User: An isoleucine on a strand near the end of the target's chain lies against a minibinder's first helix. How do substitutions around this site fare? The target is an ACT domain-containing protein from Methanobacteriales.

Target: MRLNLVLELLDVPGQLLDALEPIGKLGANIVAVIHQRDVKTERGTVPVHITIEGDKETLKMVIRTLESQDIQIIEVDGVVRKEKITTVIIGNLVEQDLNETVALLNREEGVRVADLDLKMSDHPEESASKIIVEADYGKKRDVMKLIKDIGSSKGFLVINEV

Starting binder: MSEEFKKLKKEAIEKVEKYIQAAMRFGDDDEILEQLIMTIISIMKSKTEEEIEELMKVANRLLKALKAAIEYERRRREAEKKLN

Predicted starting complex, target first:
Amino acid sequence: MRLNLVLELLDVPGQLLDALEPIGKLGANIVAVIHQRDVKTERGTVPVHITIEGDKETLKMVIRTLESQDIQIIEVDGVVRKEKITTVIIGNLVEQDLNETVALLNREEGVRVADLDLKMSDHPEESASKIIVEADYGKKRDVMKLIKDIGSSKGFLVINEV
Amino acid sequence: MSEEFKKLKKEAIEKVEKYIQAAMRFGDDDEILEQLIMTIISIMKSKTEEEIEELMKVANRLLKALKAAIEYERRRREAEKKLN
Repeated sequence: MRLNLVLELLDVPGQLLDALEPIGKLGANIVAVIHQRDVKTERGTVPVHITIEGDKETLKMVIRTLESQDIQIIEVDGVVRKEKITTVIIGNLVEQDLNETVALLNREEGVRVADLDLKMSDHPEESASKIIVEADYGKKRDVMKLIKDIGSSKGFLVINEV
Repeated sequence: MSEEFKKLKKEAIEKVEKYIQAAMRFGDDDEILEQLIMTIISIMKSKTEEEIEELMKVANRLLKALKAAIEYERRRREAEKKLN
């Protein structure tokens, strides 16, 4: 059974080896590696295309192991992976329609509000929400900017994870 | 409120924002994150320098707890690599 992975790696010596090591240790065969250093993402990282071969359980363990080692998987067999964006907003969430903020985020293609944890206060300026957004890989910066823009227009303090 | 107090409060809020960001990136313990959020809200409500000083003591203890949790998780991951 084969999987085609796209990993996002730093353009530094040794990071490719660090990504390949767990694949071999788990017993998967590395069929092909395409490392295009002249093709960089907006973050300055390099996509690496890897074809691996093994039984279904081995390939699942490879994916889990890469993710546990903070190696970013962009795609699996052409399907773009989701990434989680955590943000905290603080402000008058009672007077400002938090549902409008959620709707604005959900309108973006490949973006979904996955979880919302609201802590209300008796005082209007003291409400907080932790918002978890799932987005297609590569949209994190655009989503964080959108949240910041919404917060500026509504008077929220916005604390993004970066 | 005086301009000096506003500056002190702004600086305290900015510090705790960075603590909250660190807790969000770590992601393993929502309790520390929730306590930091309540602390920054209390700082925003503060009317005296003494209130901010006490709240910053709380925030700094929470940061120490966060750093300990991050270090524990780093050591646990290293132990798992050696076993696997």

Advisor: That residue is the target's Ile159. The structures are computed, and each binding change is a model's estimate for the interface, not a measurement. Each substitution is made in the template, the best binder so far.

User: What does lysine 81 to glutamate do? Lys81, on the third helix, has no steady target contact.

Advisor: It is predicted to be neutral. Glu81 makes no lasting contact either, which probably explains why reversing the charge matters little.

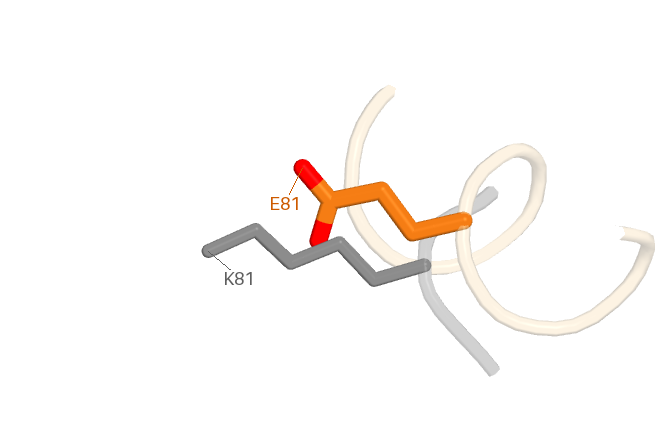
Lysine 81 to glutamate, with the old side chain gray, the new one orange and no target residue (blue in other close-ups) near enough to draw. Here and below, any dashes link polar atoms that lie close in one sampled model; the text goes by what most predictions agree on, which may be fewer bonds.

User: And lysine 81 to tyrosine?

Advisor: Predicted binding is essentially unchanged. The aromatic ring also finds no steady partner.

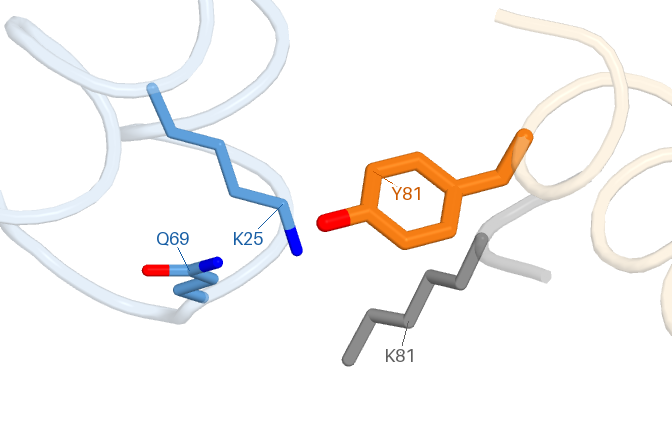
Lysine 81 to tyrosine, with the target's Lys25 and Gln69.

User: What about glutamate 17 to asparagine with isoleucine 37 to valine? Glu17, on the first helix, touches the target's Ile159, and Ile37, on the second, its Val88.

Advisor: Predicted binding is much weaker, and the binder cannot be placed reliably. Shortening both side chains may loosen both helices' packing, but their effects cannot be separated.

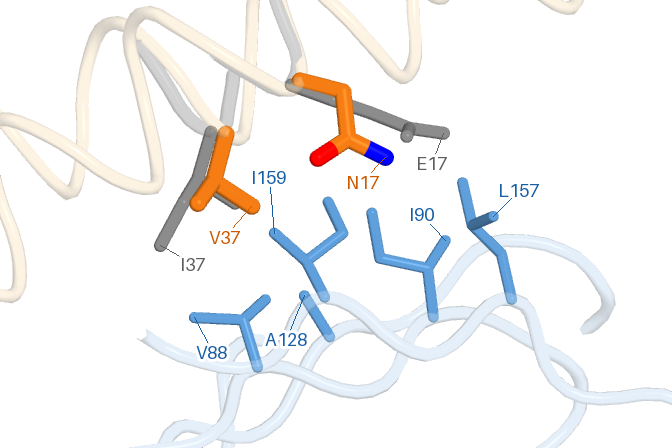
Glutamate 17 to asparagine and isoleucine 37 to valine, with the target's Val88 and Ile159.

User: Methionine 24 to alanine with arginine 25 to glutamine? Met24 covers the target's Thr86 to Val88 and Ile159 to Glu161, while Arg25 hydrogen-bonds to that glutamate's backbone.

Advisor: The pair is predicted to be deleterious, leaving the binder's placement uncertain. Alanine plausibly leaves a gap where methionine spanned two strands, though Gln25 may contribute.

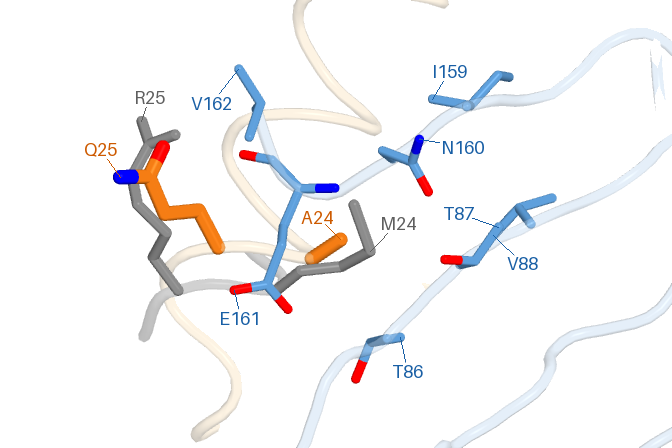
Methionine 24 to alanine and arginine 25 to glutamine, with the target's Thr86, Val88 and Glu161.

User: Isoleucine 20 to valine with glutamine 21 to asparagine? Both rest on the target's Ile159, and Gln21 hydrogen-bonds to its Asn160 backbone.

Advisor: This variant has weaker predicted binding. Val20 stays on Ile159, but Asn21 leaves it, bonding to the target's Asn160 and Val162 backbones. Met24 also loses the target's Val88, so thinner hydrophobic packing may be responsible.

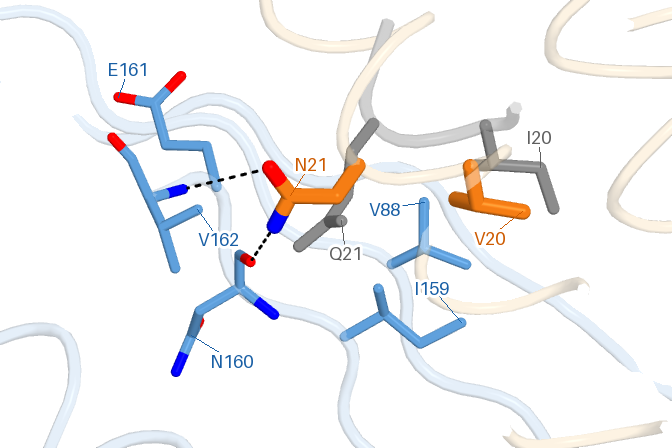
Isoleucine 20 to valine and glutamine 21 to asparagine, with the target's Ile159, Asn160 and Val162.

User: Glutamate 17 to proline with arginine 25 to glutamine, where the old residues meet the target's Ile159 and Glu161?

Advisor: Together they are predicted to be deleterious. Pro17 still touches Ile159, while Gln25 trades the hydrogen bond for contact with the target's Val162. Proline may strain the helix, but Gln25 is again not tested alone.

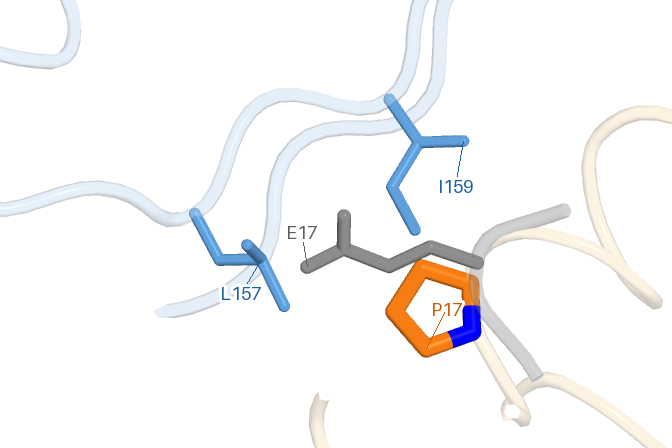
Glutamate 17 to proline, with the target's Leu157 and Ile159.

User: And glutamate 17 to methionine alone, at that Ile159 contact?

Advisor: The prediction is neutral. Met17 reaches the target's Leu157 as well as Ile159, without evident gain. The glutamate's charge appears dispensable.

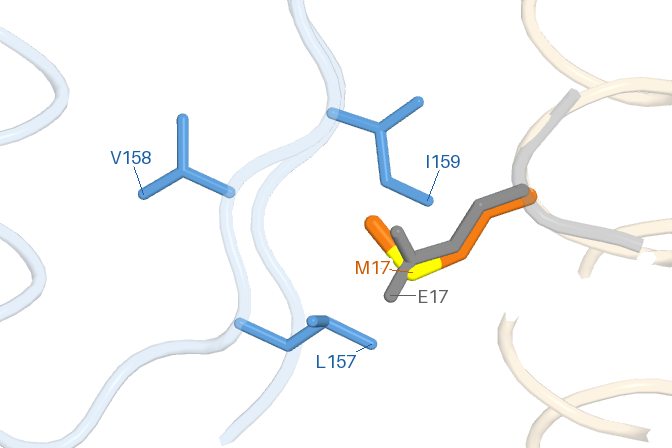
Glutamate 17 to methionine, with the target's Leu157 and Ile159.

User: Suppose glutamate 17 to methionine comes with glutamine 21 to tryptophan, replacing both Ile159 contacts and the bond to the target's Asn160?

Advisor: That is predicted to be strongly deleterious, with no dependable bound arrangement. Since Met17 alone is tolerated, tryptophan is the likely cause, perhaps too bulky and unable to reproduce glutamine's hydrogen bond.

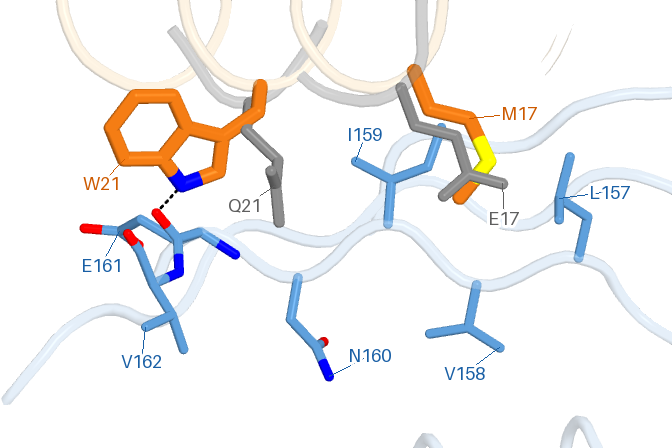
Glutamate 17 to methionine and glutamine 21 to tryptophan, with the target's Ile159 and Asn160.

User: Methionine 24 to leucine with methionine 44 to leucine? Met24 lies across the target's strands, and Met44 touches its Ile90.

Advisor: Predicted binding stays about level. Leu24 keeps the target's Thr86, Val88, Ile159 and Glu161, while Leu44 only grazes its Ile90 and Glu126. Leucine seems large enough to serve at position 24.

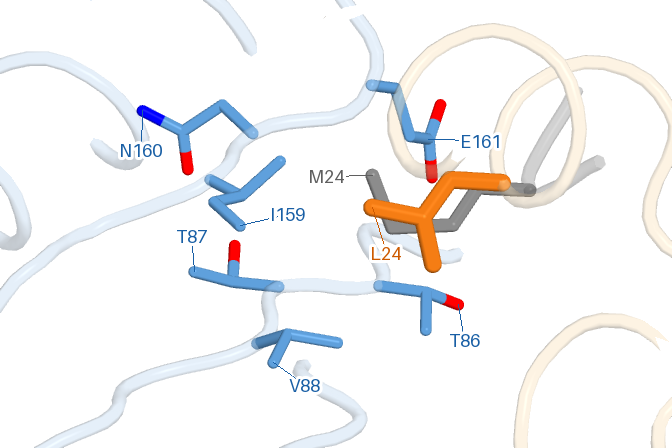
Methionine 24 to leucine, with the target's Thr86, Val88, Ile159 and Glu161.

User: Isoleucine 37 to glutamate with isoleucine 41 to leucine? Ile37 meets the target's Val88, and Ile41 its Ile90 and Glu126.

Advisor: Binding is predicted to weaken. Glu37 forms a salt bridge with the target's Lys119, but sits against its hydrophobic Val88 and near its negative Asp117. Leu41 loses Ile90. Either could outweigh the new bridge.

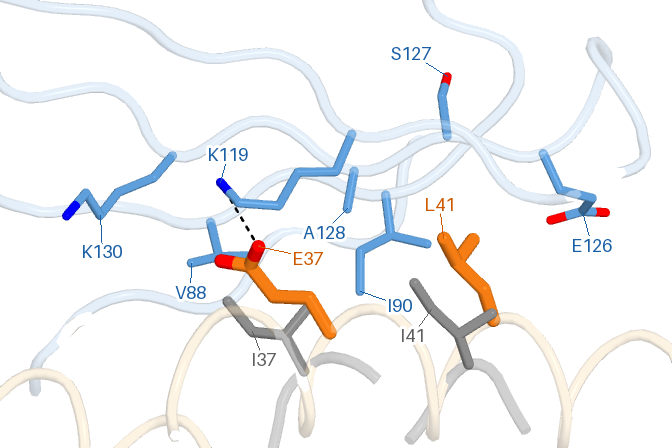
Isoleucine 37 to glutamate and isoleucine 41 to leucine, with the target's Val88, Ile90 and Lys119.

User: What about arginine 25 to lysine, at the hydrogen bond to the target's Glu161 backbone?

Advisor: It is predicted to be beneficial, and this variant becomes the template. Lys25 has no steady contact, Gln21 gains the target's Val162, and Lys45 loses its salt bridge to the target's Glu126. These contacts do not explain the gain, but Arg25's bond appears unnecessary.

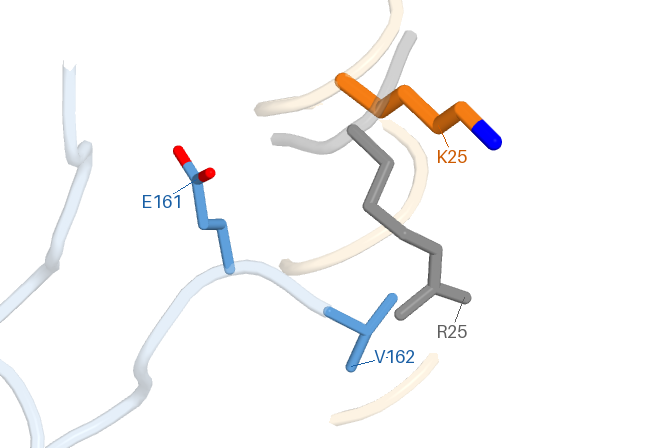
Arginine 25 to lysine, with the target's Glu161 and Val162.

User: Leucine 33 to isoleucine with glutamate 34 to lysine? Leu33 brushes the target's Lys130, and Glu34 forms a salt bridge with its Lys119.

Advisor: Predicted binding is weaker. Ile33 has no steady contact, and Lys34 pairs with the target's Asp117 instead. An acid facing Lys119 may be the better match, though Ile33 could share the blame.

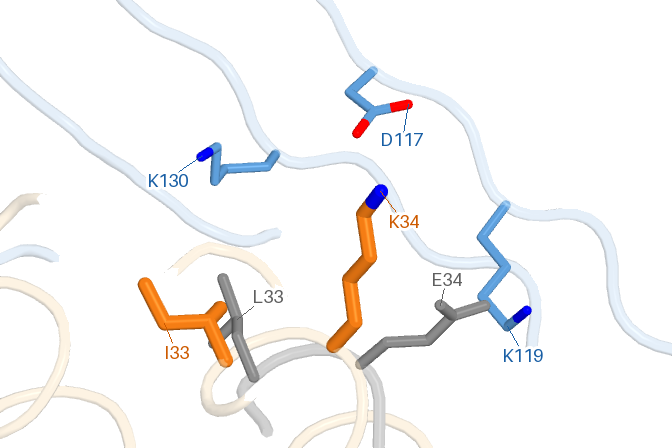
Leucine 33 to isoleucine and glutamate 34 to lysine, with the target's Asp117, Lys119 and Lys130.

User: Isoleucine 40 to leucine with isoleucine 41 to leucine? Ile40 skims the target's Ile90, Leu157 and Ile159, while Ile41 rests on Ile90.

Advisor: The prediction is deleterious. Leu40 settles on Ile90, and Leu41 moves to the target's Glu126 and Ala128. Both Leu41 variants lose that residue's Ile90 contact, suggesting isoleucine fits better, although neither isolates it.

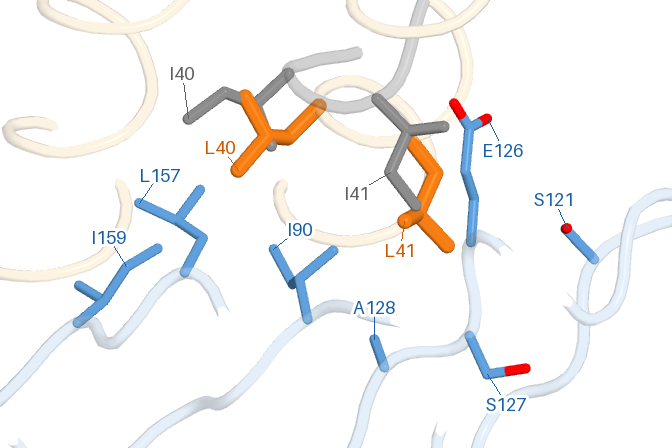
Isoleucines 40 and 41 to leucine, with the target's Ile90, Glu126 and Ala128.

User: Phenylalanine 5 to leucine with lysine 45 to valine? Phe5 has no steady contact, while Lys45 hydrogen-bonds to the target's His123 and touches its Glu126.

Advisor: Predicted binding is stronger, and both substitutions enter the template. Val45 lies against His123, and Leu5 stays off the interface. A compact nonpolar group may suit this target loop, but Leu5 could act through the binder's fold.

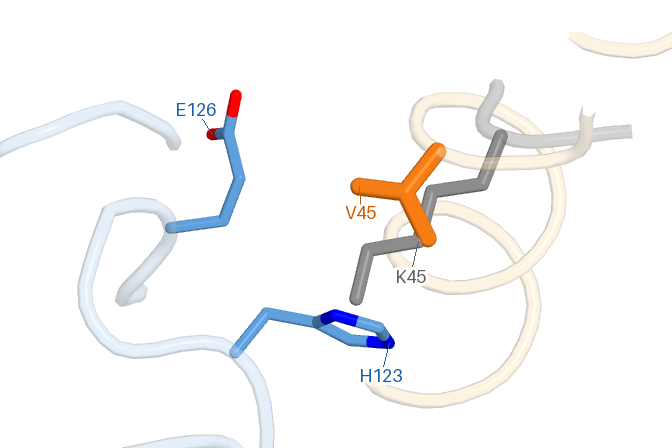
Lysine 45 to valine, with the target's His123 and Glu126.

User: Aspartate 28 to valine with aspartate 30 to glutamate? Asp28, in a loop, has no steady contact, and Asp30 pairs with the target's Lys130.

Advisor: This pair is predicted to be deleterious. Glu30 keeps the salt bridge but approaches the target's Asp117, possibly causing repulsion. Val28 makes no lasting contact, though it might disturb the loop.

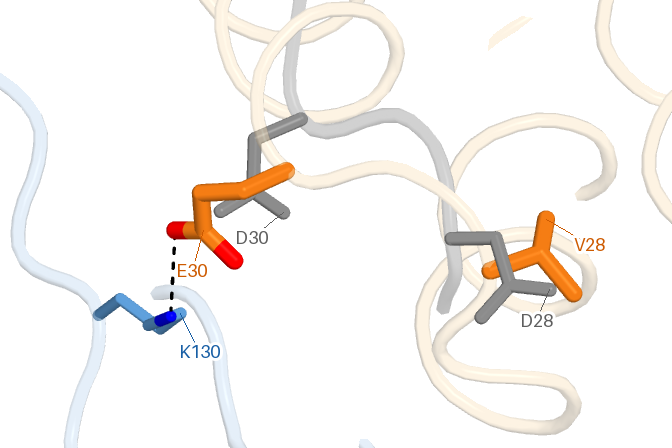
Aspartate 28 to valine and aspartate 30 to glutamate, with the target's Lys130.

User: Glutamate 34 to aspartate with methionine 44 to arginine? Glu34 pairs with the target's Lys119 but lies near its Asp117, and Met44 touches its Ile90.

Advisor: The variant is predicted to be beneficial and becomes the template. Asp34 keeps the salt bridge without crowding Asp117. Arg44 lies along the target's Ile90 and Leu157 and forms a salt bridge with its Glu126. Better charge matching at either position could account for the gain.

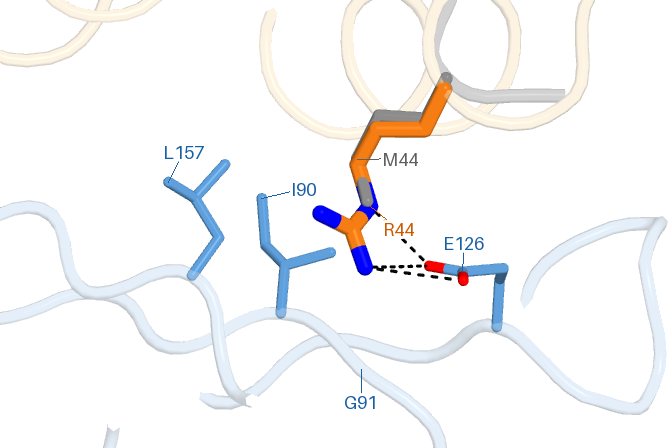
Methionine 44 to arginine, with the target's Ile90, Glu126 and Leu157.

User: Glutamate 53 to aspartate with lysine 67 to arginine? Both sit on the third helix without steady target contacts.

Advisor: Little changes in predicted binding, so the template stands. Both keep their charges and remain off the interface.

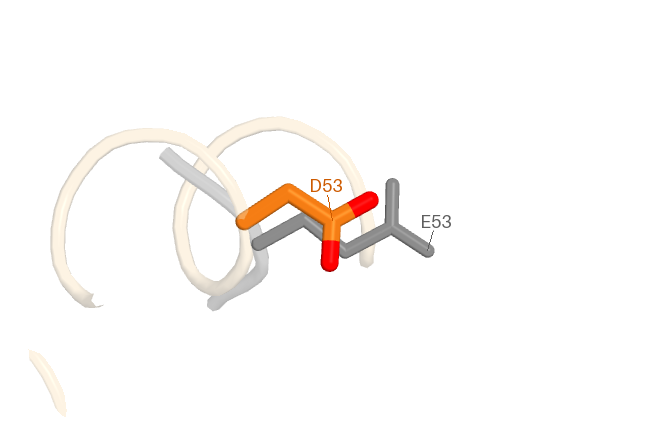
Glutamate 53 to aspartate, with no target residue near enough to draw.

User: Which design is best overall?

Advisor: The one carrying Leu5, Lys25, Asp34, Arg44 and Val45. Its predicted binding is much stronger than the starting binder's, and its interface is modelled with confidence.

Final binder: MSEELKKLKKEAIEKVEKYIQAAMKFGDDDEILDQLIMTIISIRVSKTEEEIEELMKVANRLLKALKAAIEYERRRREAEKKLN

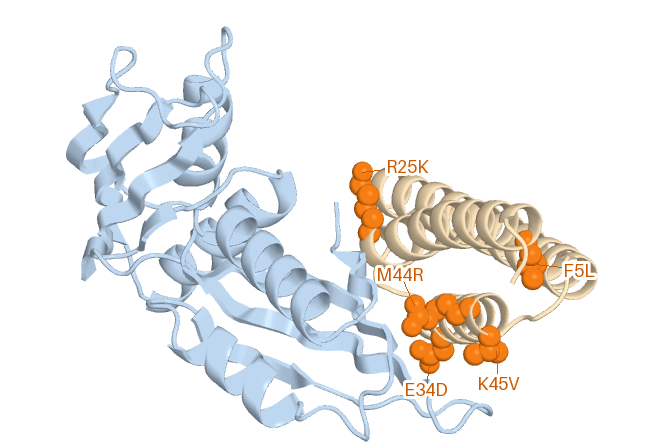
The final complex, with the target pale blue, the binder pale orange and side chains that differ from the start as orange spheres.

User: What does this target want from a binder?

Advisor: The predictions favor hydrophobic cover over the target's Val88, Ile90 and Ile159, supplied by the binder's Ile20, Ile37, Ile41 and methionine or leucine at 24. Gln21 adds a backbone hydrogen bond, and position 17 accepts glutamate or methionine. Around that patch, they favor short acids at 30 and 34 facing the target's Lys130 and Lys119, arginine at 44 facing its Glu126, valine at 45 against its His123, and lysine over arginine at 25.

They argue against shrinking the hydrophobic side chains, proline at 17, tryptophan at 21, leucine at 41, lysine at 34 and acids that approach the target's Asp117. Most of these preferences come from paired substitutions, so each residue's share remains uncertain.